Substitutions in a nanobody designed against ribosomal protein eS24

The starting design was a nanobody (VHH) modelled against the edge strand and a nearby helix of small ribosomal subunit protein eS24 from a Thermoprotei archaeon. All structures and outcomes described here were computed, and none was measured in an experiment.

Target sequence: MSSPKWTFEITKERENKLIGRKELLVLIKHVGMGTPARYEVRERIAKAFNIPIDLVYVRSLRTEYGKGESIAEVHIYNDPKRALAFEPEHIRIRNLPPEERKKVLEAKRRG

Starting design: DVQLQASGGGSVQAGGSLRLSCVASQNIDSFEVMGWYRQVPGSQRERVALIQIRSTFYAGSVEGRFTISRDNAKNSIYLQMNNLKPEDSAVYYCRAVDDDPYWGQGTQVTVSS

Predicted starting complex, target first:
């Protein structure tokens, strides 16, 4: 029994050797569904490629209306230190699940 | 239920070539990602090459020397390894992913200088 789920296909890849990351364009097919959240795309790609999740970031996610498809720009870093240095904080925060994102934003207000 | 059979390993001199094969027990169109990993004793498995439909990803140490490919009619993926170096010596594992990851048995590659 297959369950309905969105699928993804990498359509373009470029390596940025200066920063130490791969930059992917990912086609997401989600016909009959809403657009998946950034953290869902992040987790699915990390799991599928067997890559630690702290190396993977969804930079942007845009929906192609009328087709049930979206295009994601995904960065995969060589190591976590590079990700912290080069991936903007607001992108790193947006890539968190809702509960974790809420906690981080609350901590920033306090401090 | 998914069975992956890796083969094609062996011993070669540095500079030589080998071609690894991985045959799946089912149609590989259903997998999101397939690929090759390798492991030397005392280390974790490391990613060597991944393939998804037409996109390929390589570890930097093998880029330009290794080529991953797929043949849907034979339910197989391949790793063409050229200009082999002693540091490429390892047990090579095939991996496929749908909802769950599946691993094949390893095949030994030994490169002597």
């Amino acid at each position: 029994m297959s369950s309905p789920k969105w699928t993804f296909e990498i359509t373009k890849e470029r390596e940025n050797k200066l920063i130490g990351r791969k930059e992917l364009l990912v086609l997401i097919k989600h016909v009959g569904m809403g657009t998946p959240a950034r953290y869902e795309v992040r987790e699915r790609i990390a799991k599928a490629f067997n890559i630690p999740i702290d190396l993977v970031y969804v930079r942007s996610l845009r929906t192609e209306y009328g087709k049930g498809e979206s295009i994601a720009e995904v960065h995969i870093y060589n190591d976590p230190k590079r990700a912290l240095a080069f991936e903007p904080e607001h992108i790193r925060i947006r890539n968190l699940p809702p509960e974790e994102r809420k906690k981080v934003l609350e901590a920033k207000r306090r401090g | 239920d998914v069975q992956l059979q890796a083969s094609g390993g062996g011993s070669v001199q540095a500079g030589g070539s080998l071609r690894l094969s991985c045959v799946a027990s089912q149609n590989i169109d259903s997998f999101e990602v397939m690929g090759w990993y390798r492991q030397v004793p005392g280390s974790q498995r490391e990613r060597v090459a991944l393939i998804q439909i037409r996109s390929t990803f390589y570890a930097g140490s093998v880029e330009g020397r290794f080529t991953i490919s797929r043949d849907n009619a034979k339910n197989s993926i391949y790793l063409q390894m050229n200009n082999l170096k002693p540091e490429d010596s390892a047990v090579y594992y095939c991996r496929a992913v749908d909802d769950d990851p599946y691993w094949g048995q390893g095949t030994q590659v030994t490169v002597s200088s």

Residues are numbered sequentially along each chain, without an antibody numbering scheme. The binder's CDR2 lay along target residues Phe8 to Ile10, hydrogen-bonding to their backbone through Gln52 and Ser55. Binder Val33, Leu50 and Val97 covered target Ala48 and Phe49 at the end of the helix, where binder Tyr37 and Arg95 made further backbone hydrogen bonds. Salt bridges joined binder Glu32 to target Arg44 and binder Asp99 to target Lys5. Each candidate was made by substitution in the running best, initially this design, and compared with it.

Candidate 1. Ile53→Met (CDR2) with Arg95→Gln (CDR3) ranked worse. Ile53 had rested against target Glu9, while Arg95 had hydrogen-bonded to the backbone of target Lys47 and Ala48. The candidate could not be placed with confidence. Glutamine is shorter and uncharged, and may have served the helix-end carbonyls less well, although the methionine could also have contributed.

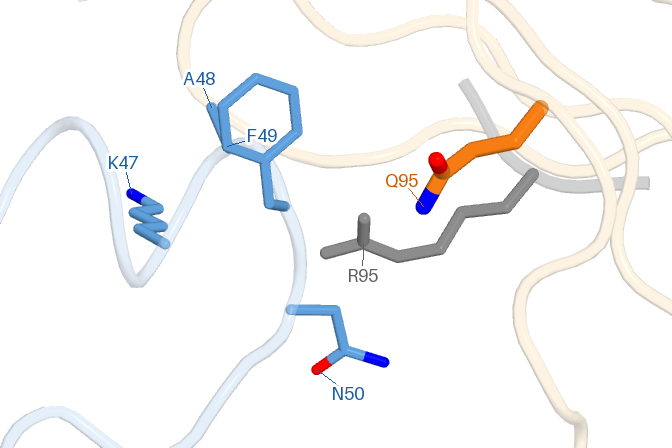
Arg95→Gln beside target Lys47, Ala48, Phe49 and Asn50, with the old side chain gray, the new one orange and target residues blue. The close-ups each come from a single predicted structure, whose polar contacts are dashed; only those that persist from model to model count as bonds in the text.

Candidate 2. Predicted binding was weaker with Glu32→Arg (CDR1) and Arg95→His. Glu32 had touched target Phe8 and paired with target Arg44, so the substitution put a positive charge where a negative one had been. Histidine also lacks the reach of Arg95. No reliable pose emerged to distinguish these explanations.

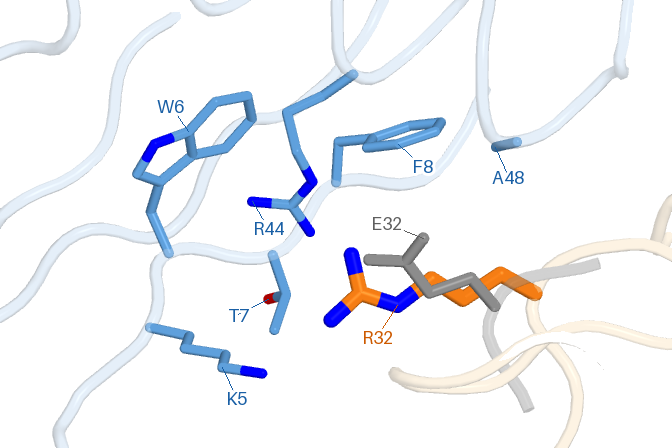
Glu32→Arg with nearby target residues, including Phe8 and Arg44.

Candidate 3. Asp98→Pro in CDR3 lowered the predicted affinity. Asp98 had no persistent target contact in the starting design, so lost contacts did not explain the result. The new pose was uncertain; proline may have restricted the loop that carried binder Val97 and Asp99.

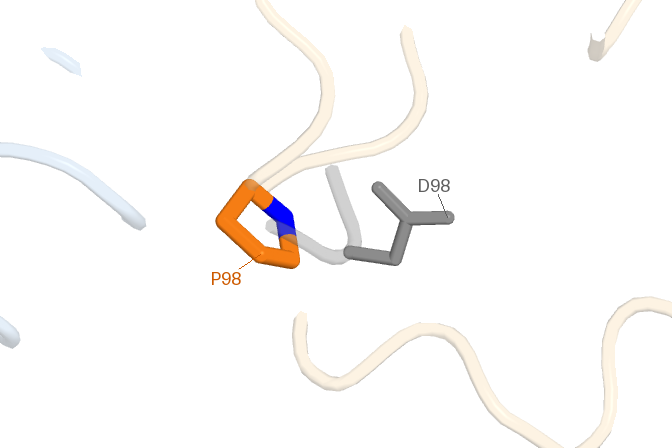
Asp98→Pro, with no target residue near enough to be drawn.

Candidate 4. The Gln52→Tyr candidate was expected to be a weaker binder. Gln52, in CDR2, had hydrogen-bonded to the backbone of target Phe8 and Ile10 and lain against Phe8 and Glu9. No dependable placement was found. An amide can both donate and accept bonds along a strand edge, which a bulky phenol probably could not reproduce.

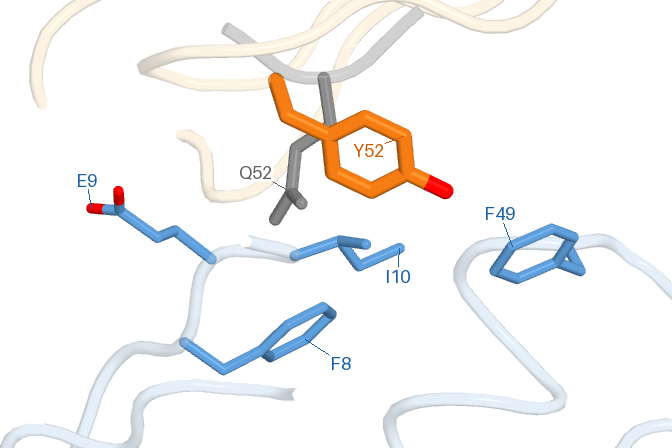
Gln52→Tyr beside target Phe8, Glu9, Ile10 and Phe49.

Candidate 5. Asp29→Ser in CDR1 left the ranking about the same. Neither side chain made lasting contact with the target, which suggested that this charge mattered little. The starting design remained the running best.

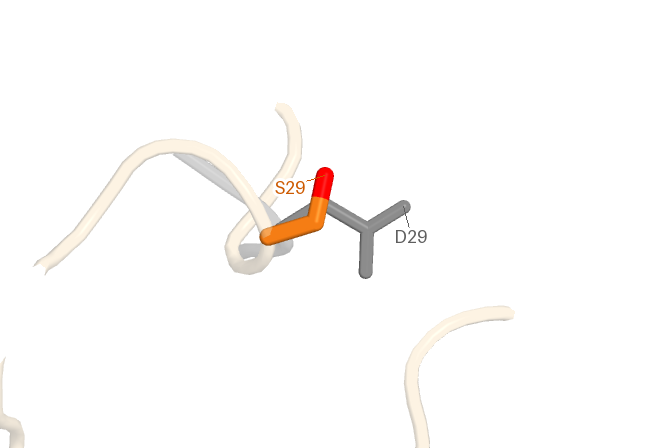
Asp29→Ser, with no target residue within drawing distance.

Candidate 6. Gln52→Ile together with Ser55→Leu ranked worse. Both original CDR2 residues had hydrogen-bonded to the backbone of target Ile10. The pose became uncertain, plausibly because hydrocarbon side chains cannot satisfy the polar groups of an exposed strand.

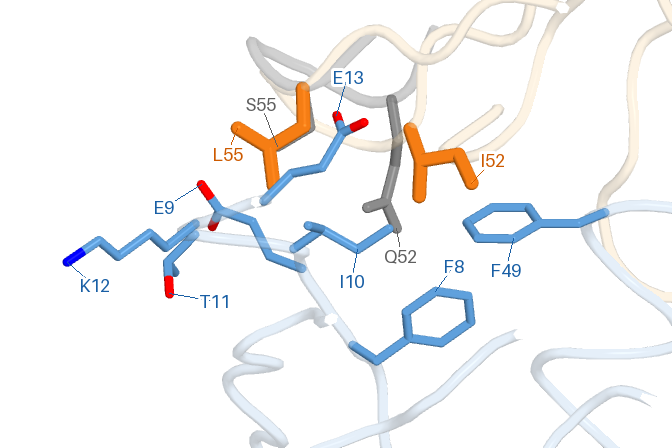
Gln52→Ile and Ser55→Leu along target Phe8 to Glu13.

Candidate 7. Phe57→Asn (CDR2) with Asp99→Asn (CDR3) raised the predicted affinity and became the running best. Phe57 had packed against target Ile10, Glu13, Lys22, Leu24 and Phe49, whereas Asn57 only grazed Ile10 and Glu13. Asn99 kept the backbone hydrogen bond to target Lys47 but lost the salt bridge to Lys5.

In the framework, binder Tyr37 gained a hydrogen bond to the backbone of target Ala48, and binder Arg47 settled against target Phe49, though near the like charge of Lys22. Some packing by binder Val33, Ile53 and Ser55 was lost. Removing the ring may have let the framework approach, but neither substitution was tested alone.

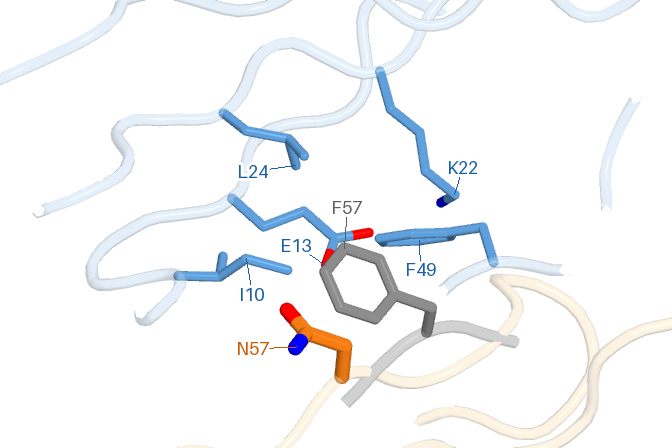
Phe57→Asn among target Ile10, Glu13, Lys22, Leu24 and Phe49.

Candidate 8. Asn57→Phe with Asp100→Tyr (CDR3) gave weaker predicted binding. The pose shifted, and the restored ring packed only against target Lys22, while position 100 remained without steady contact. Binder Arg54 gained a salt bridge to target Glu9, and Val33 and Ser55 recovered some packing, but the framework contacts gained in candidate 7 disappeared. This was consistent with the ring hindering that seating, although an effect of the tyrosine was not excluded.

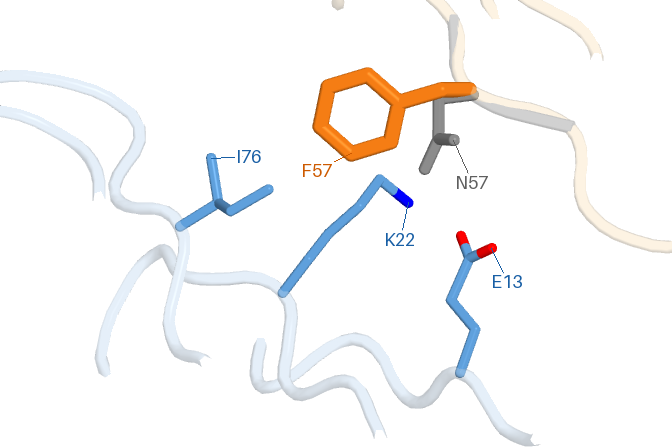
Asn57→Phe near target Glu13, Lys22 and Ile76.

Candidate 9. Predicted affinity was far lower with Arg54→Ile and Ser55→Glu in CDR2. Arg54 had been near the like charge of target Lys29, and Ser55 now lay against target Glu9, bonded to it through the backbone. No trustworthy pose resulted. Repulsion between the two glutamates, with no arginine to offset it, may have outweighed any relief near Lys29.

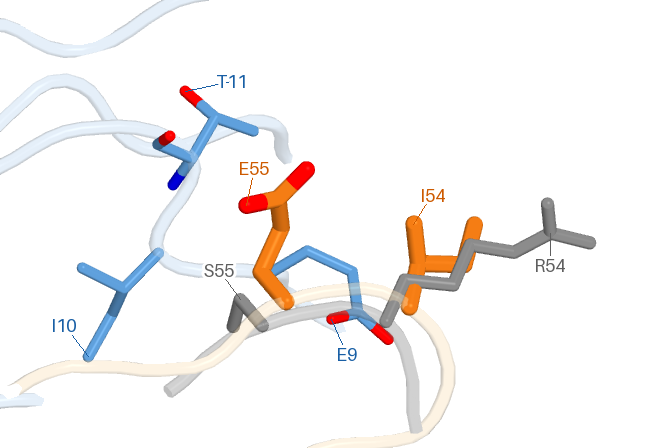
Ser55→Glu and Arg54→Ile beside target Glu9, Ile10 and Thr11.

Candidate 10. Val33→Gln (CDR1) with Asn57→Asp ranked far worse. Val33 had lightly touched target Ala48, and Asn57 target Ile10 and Glu13. The complex could not be modelled confidently. A polar amide at a nonpolar patch and an acid beside Glu13 were both plausible causes.

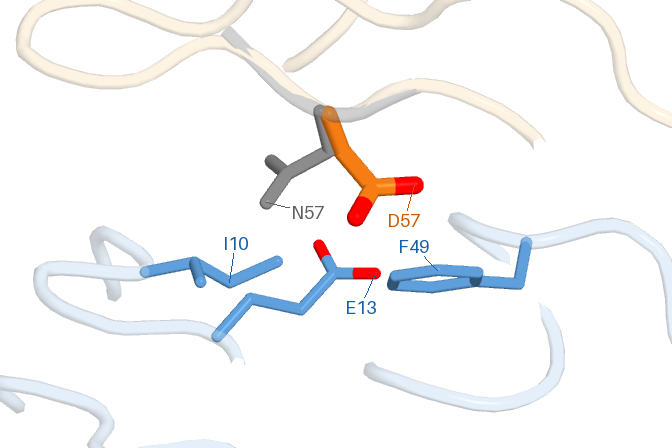
Asn57→Asp near target Ile10, Glu13 and Phe49.

Candidate 11. With Asp100→Glu, predicted binding was essentially unchanged. The charge was preserved, and neither acid engaged the target steadily. The substitution was not carried forward.

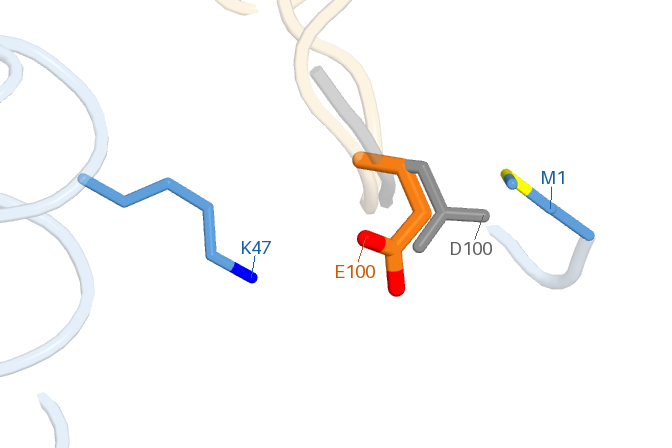
Asp100→Glu with target Met1 and Lys47.

Candidate 12. Ser55→Asp combined with Asn99→Pro was expected to bind more weakly. The original residues had made backbone hydrogen bonds to target Glu9 and Lys47, respectively, and the candidate had no well-defined pose. Aspartate may have been repelled by Glu9, while proline, which has no backbone NH and little flexibility, may have disturbed the bond to Lys47.

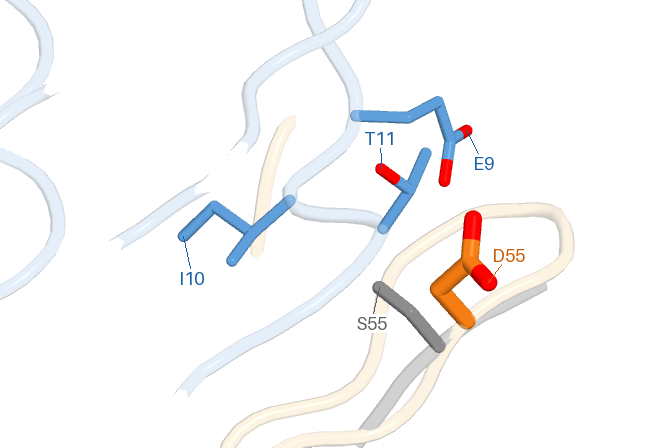
Ser55→Asp beside target Glu9, Ile10 and Thr11.

Candidate 13. Tyr58→Glu (CDR2) with Asp100→Tyr weakened predicted binding greatly and left the placement unresolved. Tyr58 had only brushed target Glu13, and Asp100 had no steady partner, so these contacts poorly explained so large a change. A new acid near Glu13, or loss of the ring's support within the nanobody, might have contributed.

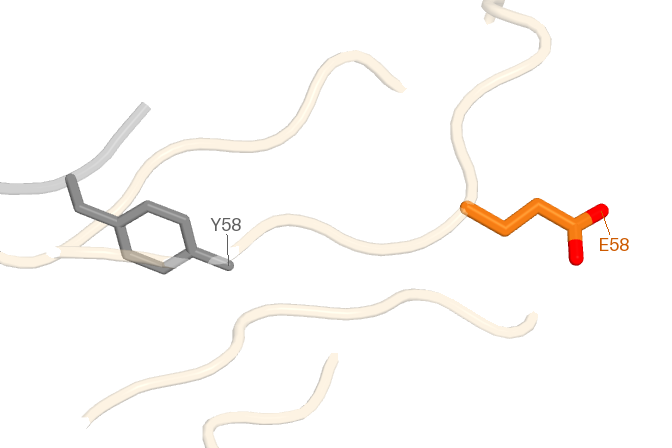
Tyr58→Glu, with no target residue close enough to be shown.

Candidate 14. The pair Val33→Arg and Ser55→Gly ranked far worse. Val33 had just reached target Ala48, and Ser55 had sat against target Glu9. No reliable pose was obtained. Arginine may have been too long and too charged for the Ala48 patch, and glycine may have loosened the CDR2 turn.

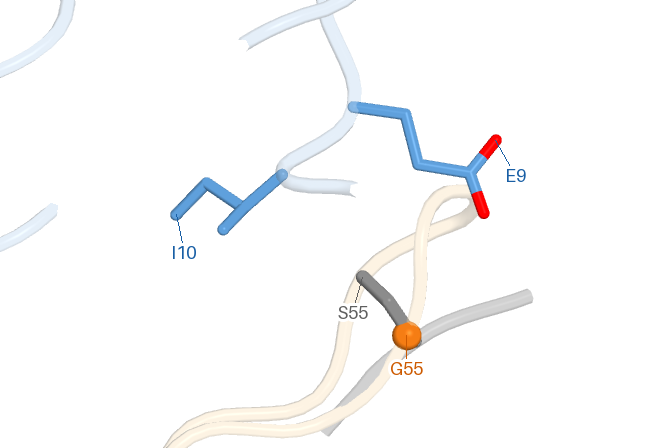
Ser55→Gly next to target Glu9 and Ile10.

Candidate 15. Leu50→Ile with Asn57→Pro, both in CDR2, gave a much lower predicted affinity. Leu50 had packed against target Phe49, and Asn57 had lightly contacted target Ile10 and Glu13. The pose was uncertain. Branching nearer the backbone could have spoiled the fit to Phe49, or proline could have distorted the binder's strand.

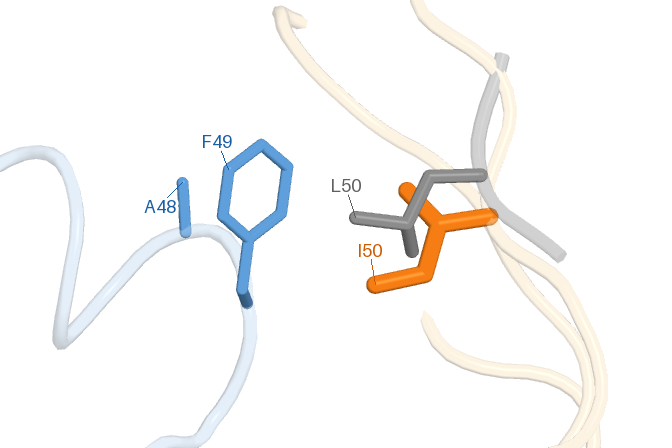
Leu50→Ile beside target Ala48 and Phe49.

Candidate 16. Asn99→Ile made no appreciable difference to the ranking and was not retained. Isoleucine kept the backbone hydrogen bond to target Lys47, and binder Arg54 gained a salt bridge to target Glu9. Position 99 therefore appeared to act mainly through its backbone.

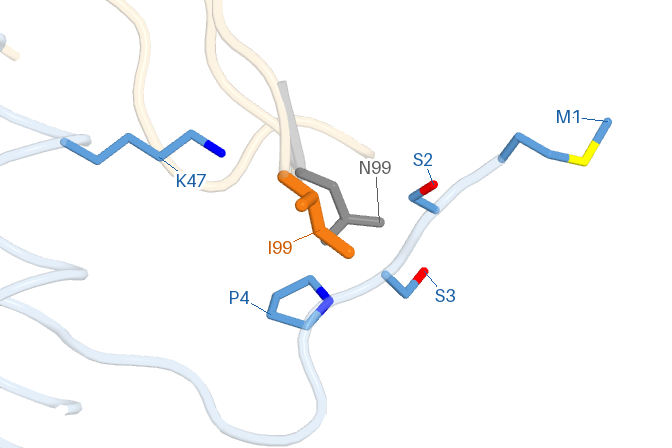
Asn99→Ile with target Lys47 and Met1 to Pro4.

Candidate 17. Val33→Ile made predicted binding much stronger, and this candidate became the running best. Where valine had only grazed target Ala48, isoleucine packed against both Ala48 and Phe8. Binder Arg45 gained a backbone hydrogen bond to target Asn50, while the bonds from binder Tyr37 to target Phe49 and from binder Arg95 to target Ala48 were lost. The extra carbon probably filled a nonpolar gap between strand and helix, a reading that also fitted the poorer results of the pairs containing glutamine or arginine here.

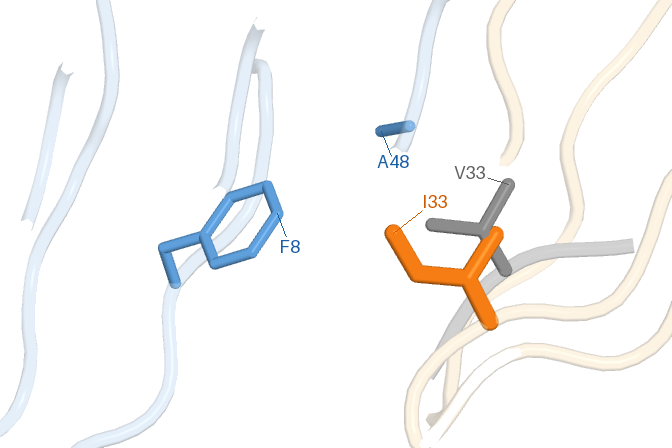
Val33→Ile between target Phe8 and Ala48.

Candidate 18. Asp29→Ser with Glu32→Thr ranked better, and both were carried into the running best. Ser29 still had no steady contact. Thr32 packed against target Thr7, giving up the glutamate's contact with target Phe8 and its salt bridge to Arg44. Binder Ile53 also reached target Thr7, and binder Tyr37 packed against target Ala48. Binder Gln52 gained packing on target Ile10 but lost its bond to Phe8. Because Asp29→Ser alone had been neutral in the starting design, the compact threonine was the likelier source of the gain.

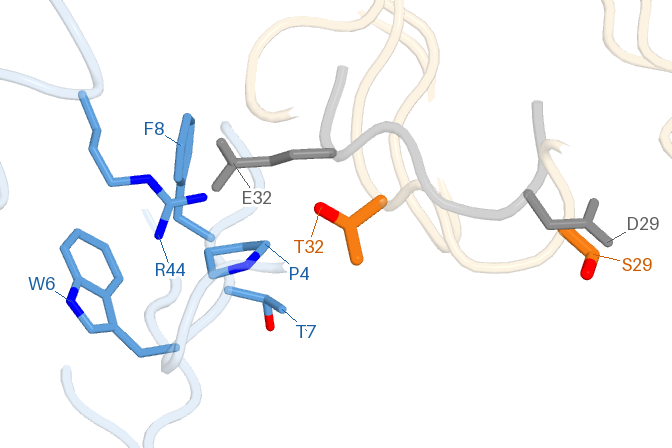
Glu32→Thr and Asp29→Ser, with target residues including Thr7, Phe8 and Arg44.

Candidate 19. Asn57→Ser with Asp98→Ser was expected to be a far weaker binder. In the running best, Asp98 now packed against target Pro4 and formed a salt bridge with target Arg44; Ser98 touched only target Met1. Ser57 kept the asparagine's hydrogen bond to target Glu13 but not its packing on Ile10. Binder Ile33 lost target Phe8, and binder Tyr37 lost target Ala48. New contacts from binder Val2, Gln26 and Phe31 to target Met1, at a probably mobile chain end, apparently did not compensate.

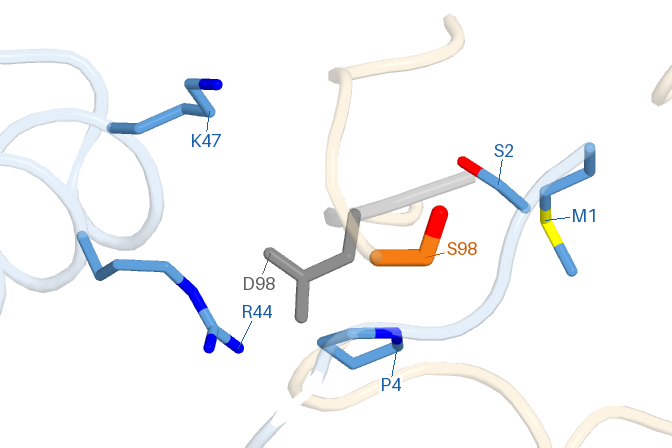
Asp98→Ser with target Met1, Ser2, Pro4, Arg44 and Lys47.

Candidate 18 was the best design overall. It carried Asp29→Ser, Glu32→Thr, Val33→Ile, Phe57→Asn and Asp99→Asn, ranked far better than the starting design, and had a confidently predicted interface.

Final design: DVQLQASGGGSVQAGGSLRLSCVASQNISSFTIMGWYRQVPGSQRERVALIQIRSTNYAGSVEGRFTISRDNAKNSIYLQMNNLKPEDSAVYYCRAVDNDPYWGQGTQVTVSS

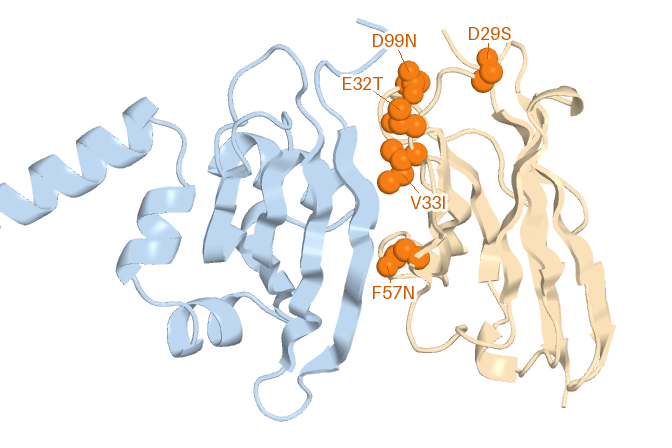
The final complex, with the target pale blue, the binder pale orange and side chains that differ from the start as orange spheres.

The predictions favored a binder that engaged both the strand and the helix end. The clearest preference was for isoleucine at binder position 33, against target Phe8. Along target Thr7 to Glu13, they favored compact Thr32, nonpolar Ile53, and the hydrogen-bonding side chains Gln52, Ser55 and Asn57. At target Lys47 to Asn50, binder Tyr37 and Arg95 supplied hydrogen bonds and Val97 nonpolar packing. Binder Arg47 lay against target Phe49 and paired with Glu13, and binder Asp98 supplied the acid for target Arg44. Binder positions 29, 99 and 100 tolerated the single substitutions tried.

The predictions disfavored tyrosine at binder position 52 and proline at 98. On the less certain evidence of paired substitutions, they also argued against long polar side chains at 33, a ring at 57, acids at 55, 57 or 58 facing target Glu9 and Glu13, and replacing Arg95 or the charge of Asp98.